User: A lone tyrosine sits among leucines and glutamines in the mostly helical site on my target, UPF0342 protein CHM34_06265 from Thermoactinomycetaceae. How does my 77-residue minibinder engage it?

Target: MNPYDKAHELARAIRASGEFQELKRTLEQAEQDQTGSKLLDRFRQLQMEYQQLQMKGEEPPRETVRELDDLLQKIGEKAELRRVLEAENRFGTLMGDINRIVTEPVEEFYKSRWKK

Starting design: SARSIKRRVKGQFALLTAGARAVRKIRAAPKSERPGIVRRFHREAVRIAKRYRLTDSQYRAFAPGLSATVEKELFLP

Advisor: The structures and binding changes here are computational predictions, not observations. The binder's first helix lays I5, V9, F13 and L16 across a target surface that includes F43, L72, L85 and that tyrosine, Y50, then reaches the target loop from G57 to P60. The binder's third helix adds contacts alongside.

User: The binder's R60 forms a salt bridge with target D97 but lies near target R100. What does R60L do?

Advisor: The mutant ranks about level with the starting design, which stays. Leucine only grazes target G96 and R100. Losing an attraction and a repulsion together may cancel out.

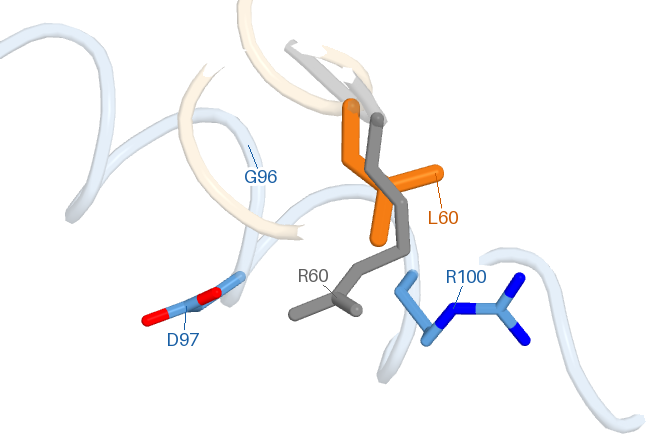
R60L, with the old side chain gray, the new one orange, and target G96, D97 and R100 blue. Throughout, dashed lines are the polar contacts of just the one model drawn; some don't hold up in repeat predictions, and the text doesn't count them.

User: And A20T, where the first helix rests against target Q54 and G57?

Advisor: It scores far below the start. Threonine keeps the G57 contact but not Q54, and binder F13, L16 and T17 lose target L46, Q51 and P60, respectively. New contacts appear elsewhere, but the branched side chain probably pushes the helix out of its seat.

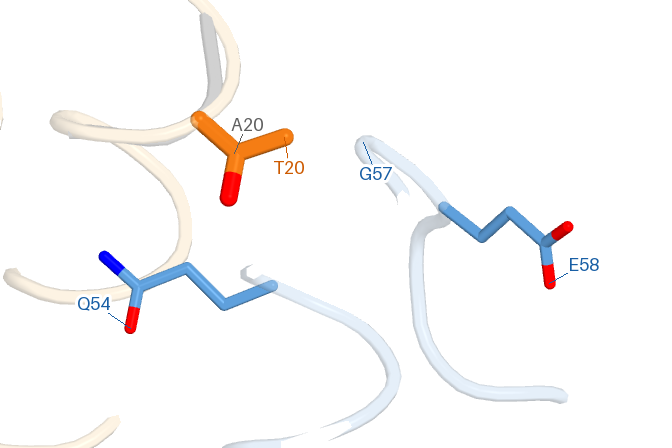
A20T, with the old binder laid onto the new pose, beside target Q54, G57 and E58.

User: In the third helix, L66 just brushes target Q54. How does L66P fare?

Advisor: It ranks higher and becomes the best design so far. The proline's backbone hydrogen-bonds to Q54, while binder S57 gains a backbone hydrogen bond to target T93 and binder A61 meets target G92. Proline restricts the backbone and may bend this helix into a better fit.

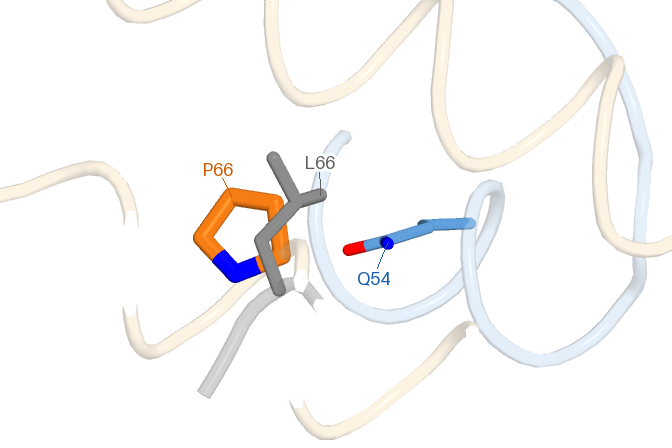
L66P beside target Q54.

User: What about E73Q, further along that helix, where the glutamate has no lasting target contact?

Advisor: The ranking hardly moves, so E73 stays. Glutamine makes no stable contact either, suggesting that this charge matters little to the interface.

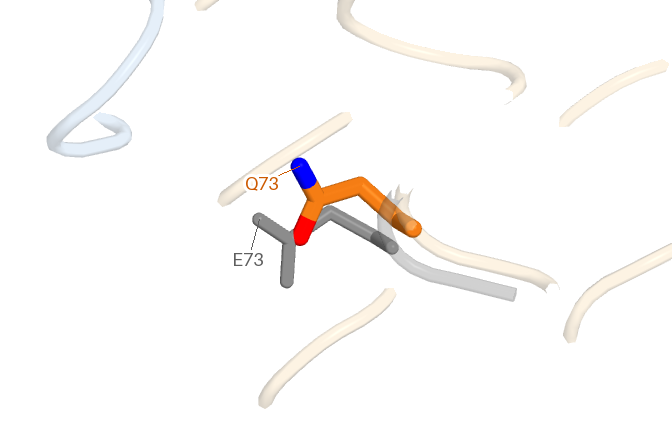
E73Q, with no target residue near enough to draw.

User: R27, in the first helix, hydrogen-bonds to the backbone of target M55 and K56. What happens with R27E?

Advisor: This mutant ranks far lower than the best design so far. Glutamate only skims those residues, binder P66 loses its hydrogen bond, and binder T69 leaves target Q54 and M55. The target helix ends here, probably exposing carbonyl oxygens. Arginine can donate hydrogen bonds to them, whereas negatively charged glutamate cannot.

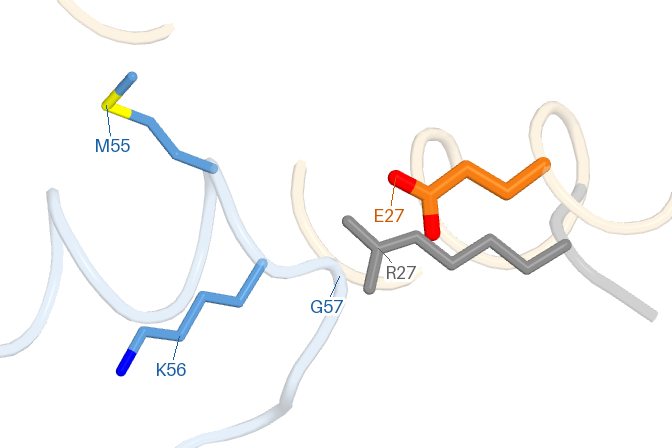
R27E beside target M55, K56 and G57.

User: How does P66K compare, replacing the proline whose backbone bonds to target Q54?

Advisor: It scores below the proline version, which is kept. Lysine retains the backbone bond, and binder T17 gains contact with target E59, so contacts do not explain the drop. Proline's advantage over both leucine and lysine may lie in backbone shape.

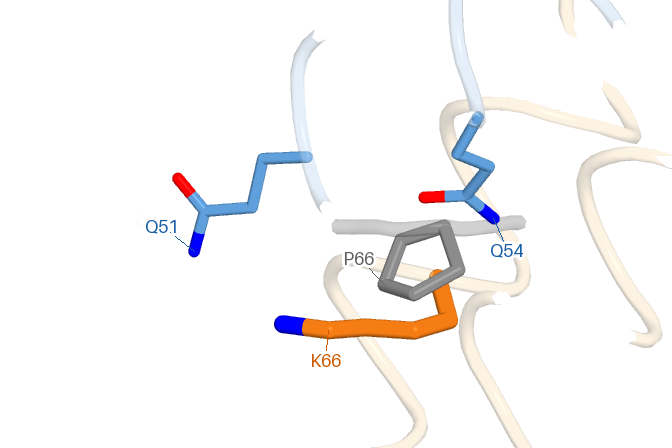
P66K beside target Q51 and Q54.

User: Early in the first helix, K6 leans on target L72. What does K6I give?

Advisor: The mutant scores above the best design so far and replaces it, so K6I+L66P carries forward. Isoleucine settles against target G76. Binder K10 trades its salt bridge with target D69 for contact with L72, binder A2 shifts from G76 to target R82, and binder I5 reaches target N89. A branched hydrophobic side chain plausibly suits the space that glycine leaves on the target helix.

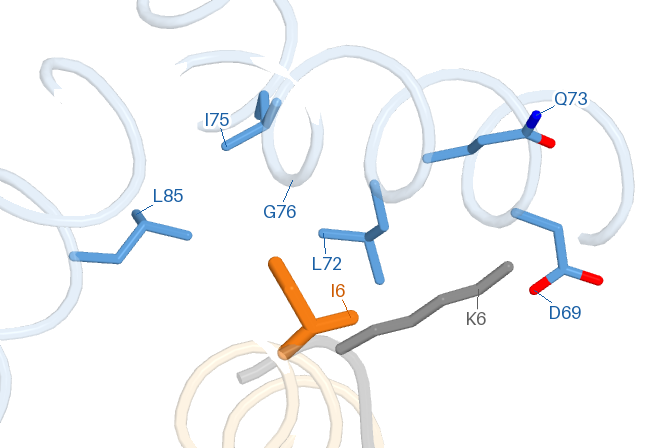
K6I among target D69, L72, Q73, I75, G76 and L85.

User: R43, in the binder's second helix, makes no consistent target contact. Does R43E matter?

Advisor: It ranks about the same and is not kept. Glutamate also stays out of the interface, which is probably why the charge reversal is tolerated.

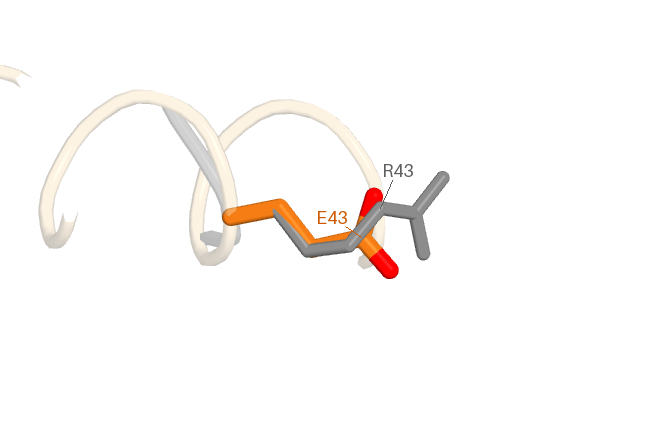
R43E, with no target residue in drawing range.

User: And T69N, where the third helix lies against target Q54 and M55?

Advisor: The two designs score roughly alike, so threonine remains. Asparagine touches Q54 and hydrogen-bonds to it but gives up M55, perhaps an even trade.

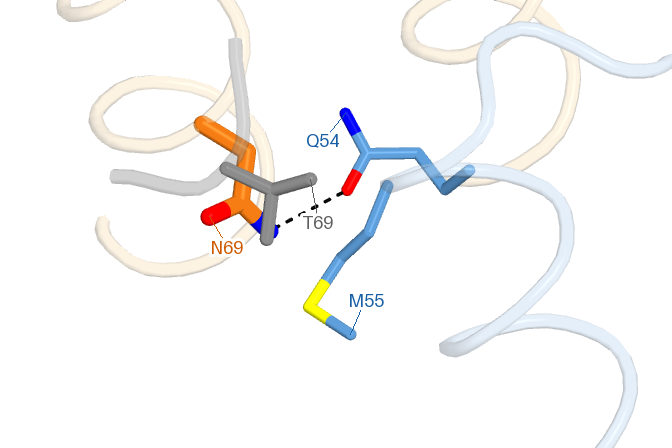
T69N beside target Q54 and M55.

User: S57, also in the third helix, lightly touches target T93 and D97. What about S57A?

Advisor: There is no real change in rank, and serine stays. Alanine just grazes T93, so the hydroxyl seems to contribute little.

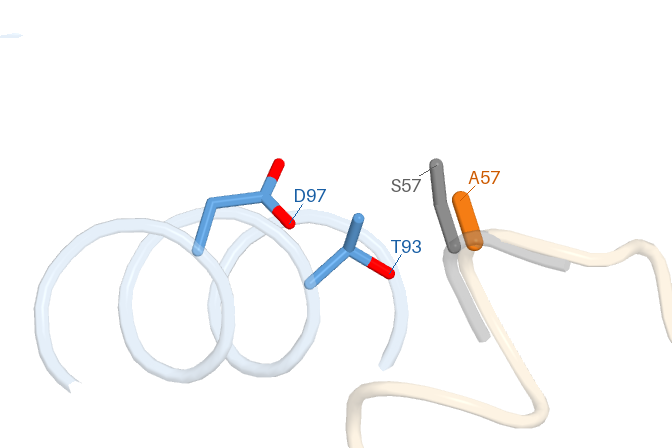
S57A beside target T93 and D97.

User: In the first helix, G19 scarcely reaches target Q54. How does G19A do?

Advisor: It scores about even with the best design so far and is not adopted. The added methyl rests on Q54, but binder P66 loses its hydrogen bond to that residue. The loss may offset the gain.

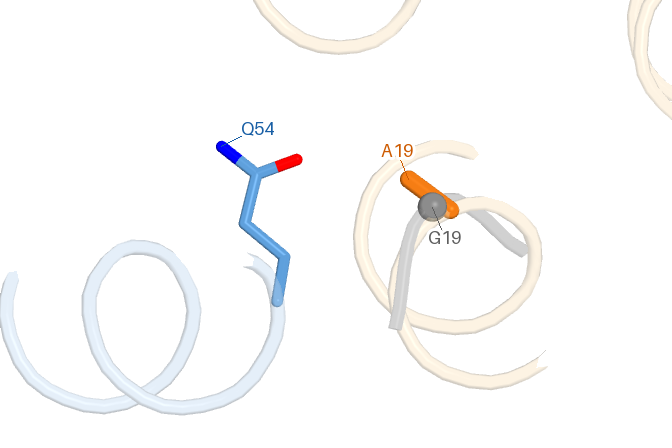
G19A beside target Q54.

User: Its neighbour A20 now sits against target Q54. What comes of A20V?

Advisor: Valine ranks far lower. It touches target Q54, G57, E58 and E59, yet binder F13 loses target L46 and binder T17 loses target P60. Those losses also occur with similarly shaped threonine, which points to crowding rather than polarity.

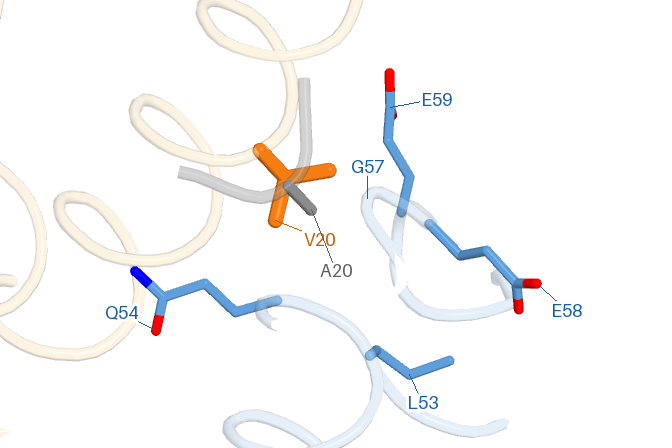
A20V among target L53, Q54, G57, E58 and E59.

User: F13, midway along the first helix, nestles among target F43, L46, Q47, Y50 and L68. What does F13W do?

Advisor: That mutant scores far below the best design so far. Tryptophan reaches target D69 and L72, hydrogen-bonds to Q47 and makes a backbone hydrogen bond to Y50, but it loses L46. Binder I6 also slips from target G76 to L72. The larger ring probably fits the pocket poorly and shifts the helix.

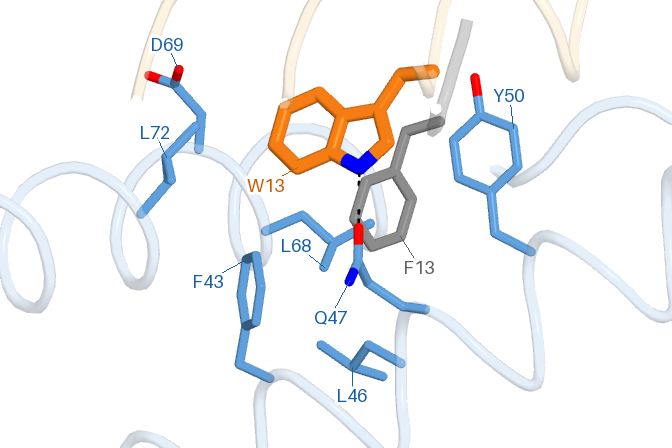
F13W among target F43, L46, Q47, Y50, L68, D69 and L72.

User: And A20F, in place of the alanine touching target Q54?

Advisor: It ranks far lower. The ring spreads across Q54 and the target loop from G57 to P60, while binder F13, T17 and R21 lose their packing against target L46, P60 and E59, respectively. It appears to win its contacts at its neighbours' expense.

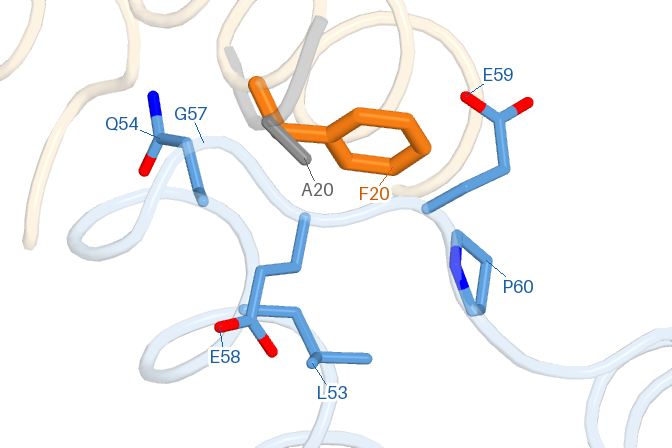
A20F among target L53, Q54, G57, E58, E59 and P60.

User: R21, in the first helix, lies along target E59 and forms a salt bridge with it. How does R21T compare?

Advisor: The rank is essentially unchanged, and arginine stays. Threonine still touches E59 and hydrogen-bonds to it. That may be enough, particularly with binder R24 also pairing with this glutamate.

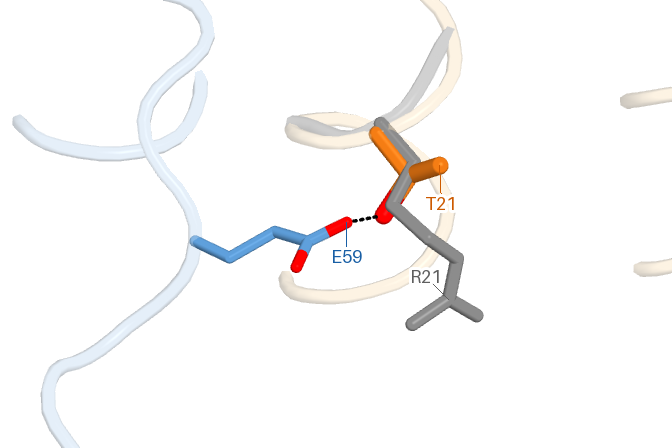
R21T beside target E59.

User: What about F13Y, where phenylalanine contacts target F43, L46, Q47, Y50 and L68?

Advisor: Tyrosine scores far below phenylalanine. It hydrogen-bonds to the backbone of Q47 and keeps the other contacts except L46, which tryptophan also loses. The pocket seems to have little room for an added hydroxyl, and burying a polar group may cost more than the bond returns.

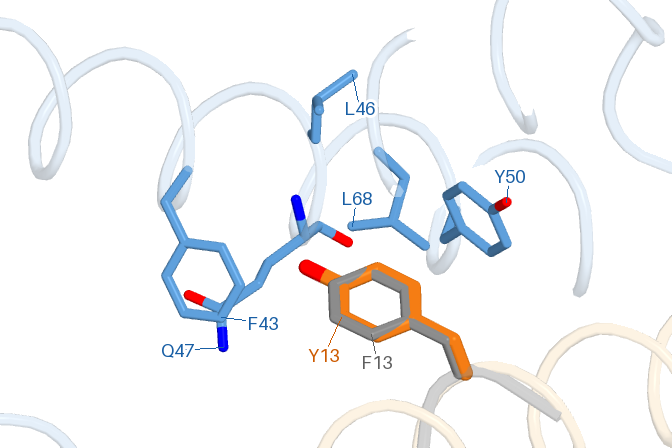
F13Y among target F43, L46, Q47, Y50 and L68.

User: How does A20L fare, at that alanine beside target Q54?

Advisor: It ranks lower, though by less than the other mutants at this position. Leucine contacts target L53, Q54, G57, E58 and P60, but binder F13 loses target L46 and Q47, and binder L16 loses target Q51. Crowding is again the likely cause. Leucine may adapt better than a rigid ring or a side chain branched next to the backbone.

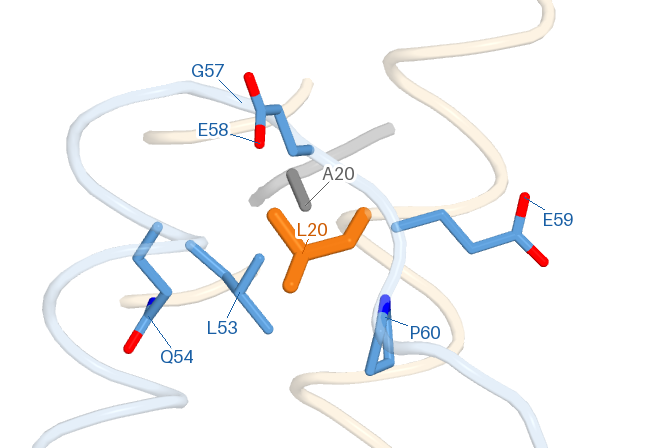
A20L among target L53, Q54, G57, E58, E59 and P60.

User: And T69V, replacing the threonine that rests on target Q54 and M55?

Advisor: It comes out about level and is not kept. Valine preserves both contacts with a similar shape, so the hydroxyl looks dispensable.

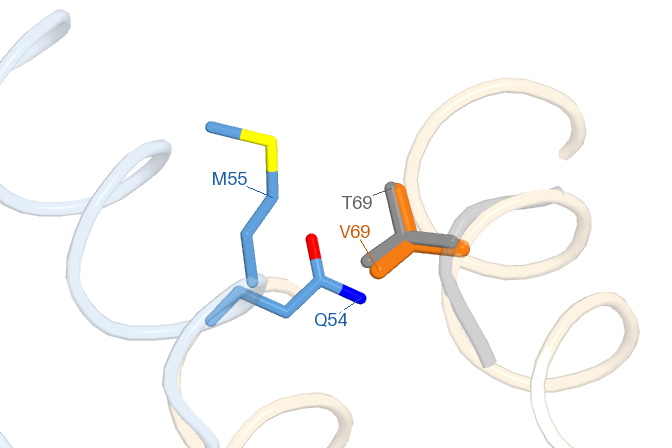
T69V beside target Q54 and M55.

User: Which design is best overall?

Advisor: K6I+L66P, which ranks higher than the start and has a confidently predicted interface.

Its sequence: SARSIIRRVKGQFALLTAGARAVRKIRAAPKSERPGIVRRFHREAVRIAKRYRLTDSQYRAFAPGPSATVEKELFLP

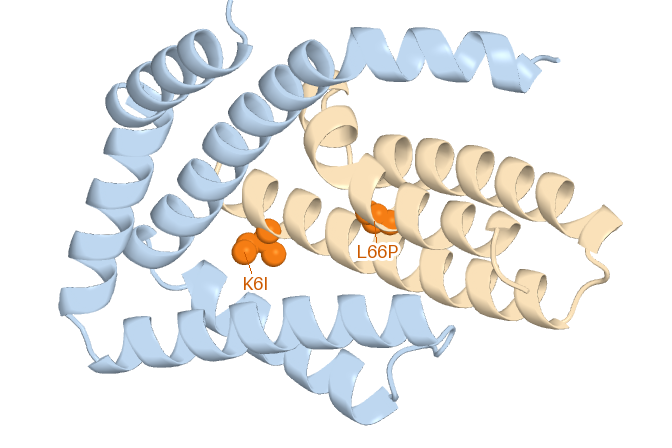
The whole final complex, with the target pale blue, the binder pale orange and the K6I+L66P side chains as orange spheres.

User: What does this target want from a binder?

Advisor: The predictions favor a closely seated first helix, with hydrophobic I5, V9 and L16 around phenylalanine at 13, which fills the pocket beside target Y50. They prefer isoleucine to lysine at binder position 6, against target G76, and small alanine at 20, beside the target loop. Binder R27 supplies hydrogen bonds to the backbone of target M55 and K56, while binder R24 pairs with target E59. In the third helix, proline is favored at 66, near target Q54. Binder positions 19, 21, 43, 57, 60, 69 and 73 tolerate the mutations tried without a clear gain.

For predicted binding, avoid a larger or more polar ring at 13, added bulk at 20 and an acidic side chain at 27. Extra contacts at one residue do not appear to pay when they disturb the fit of the helix around it.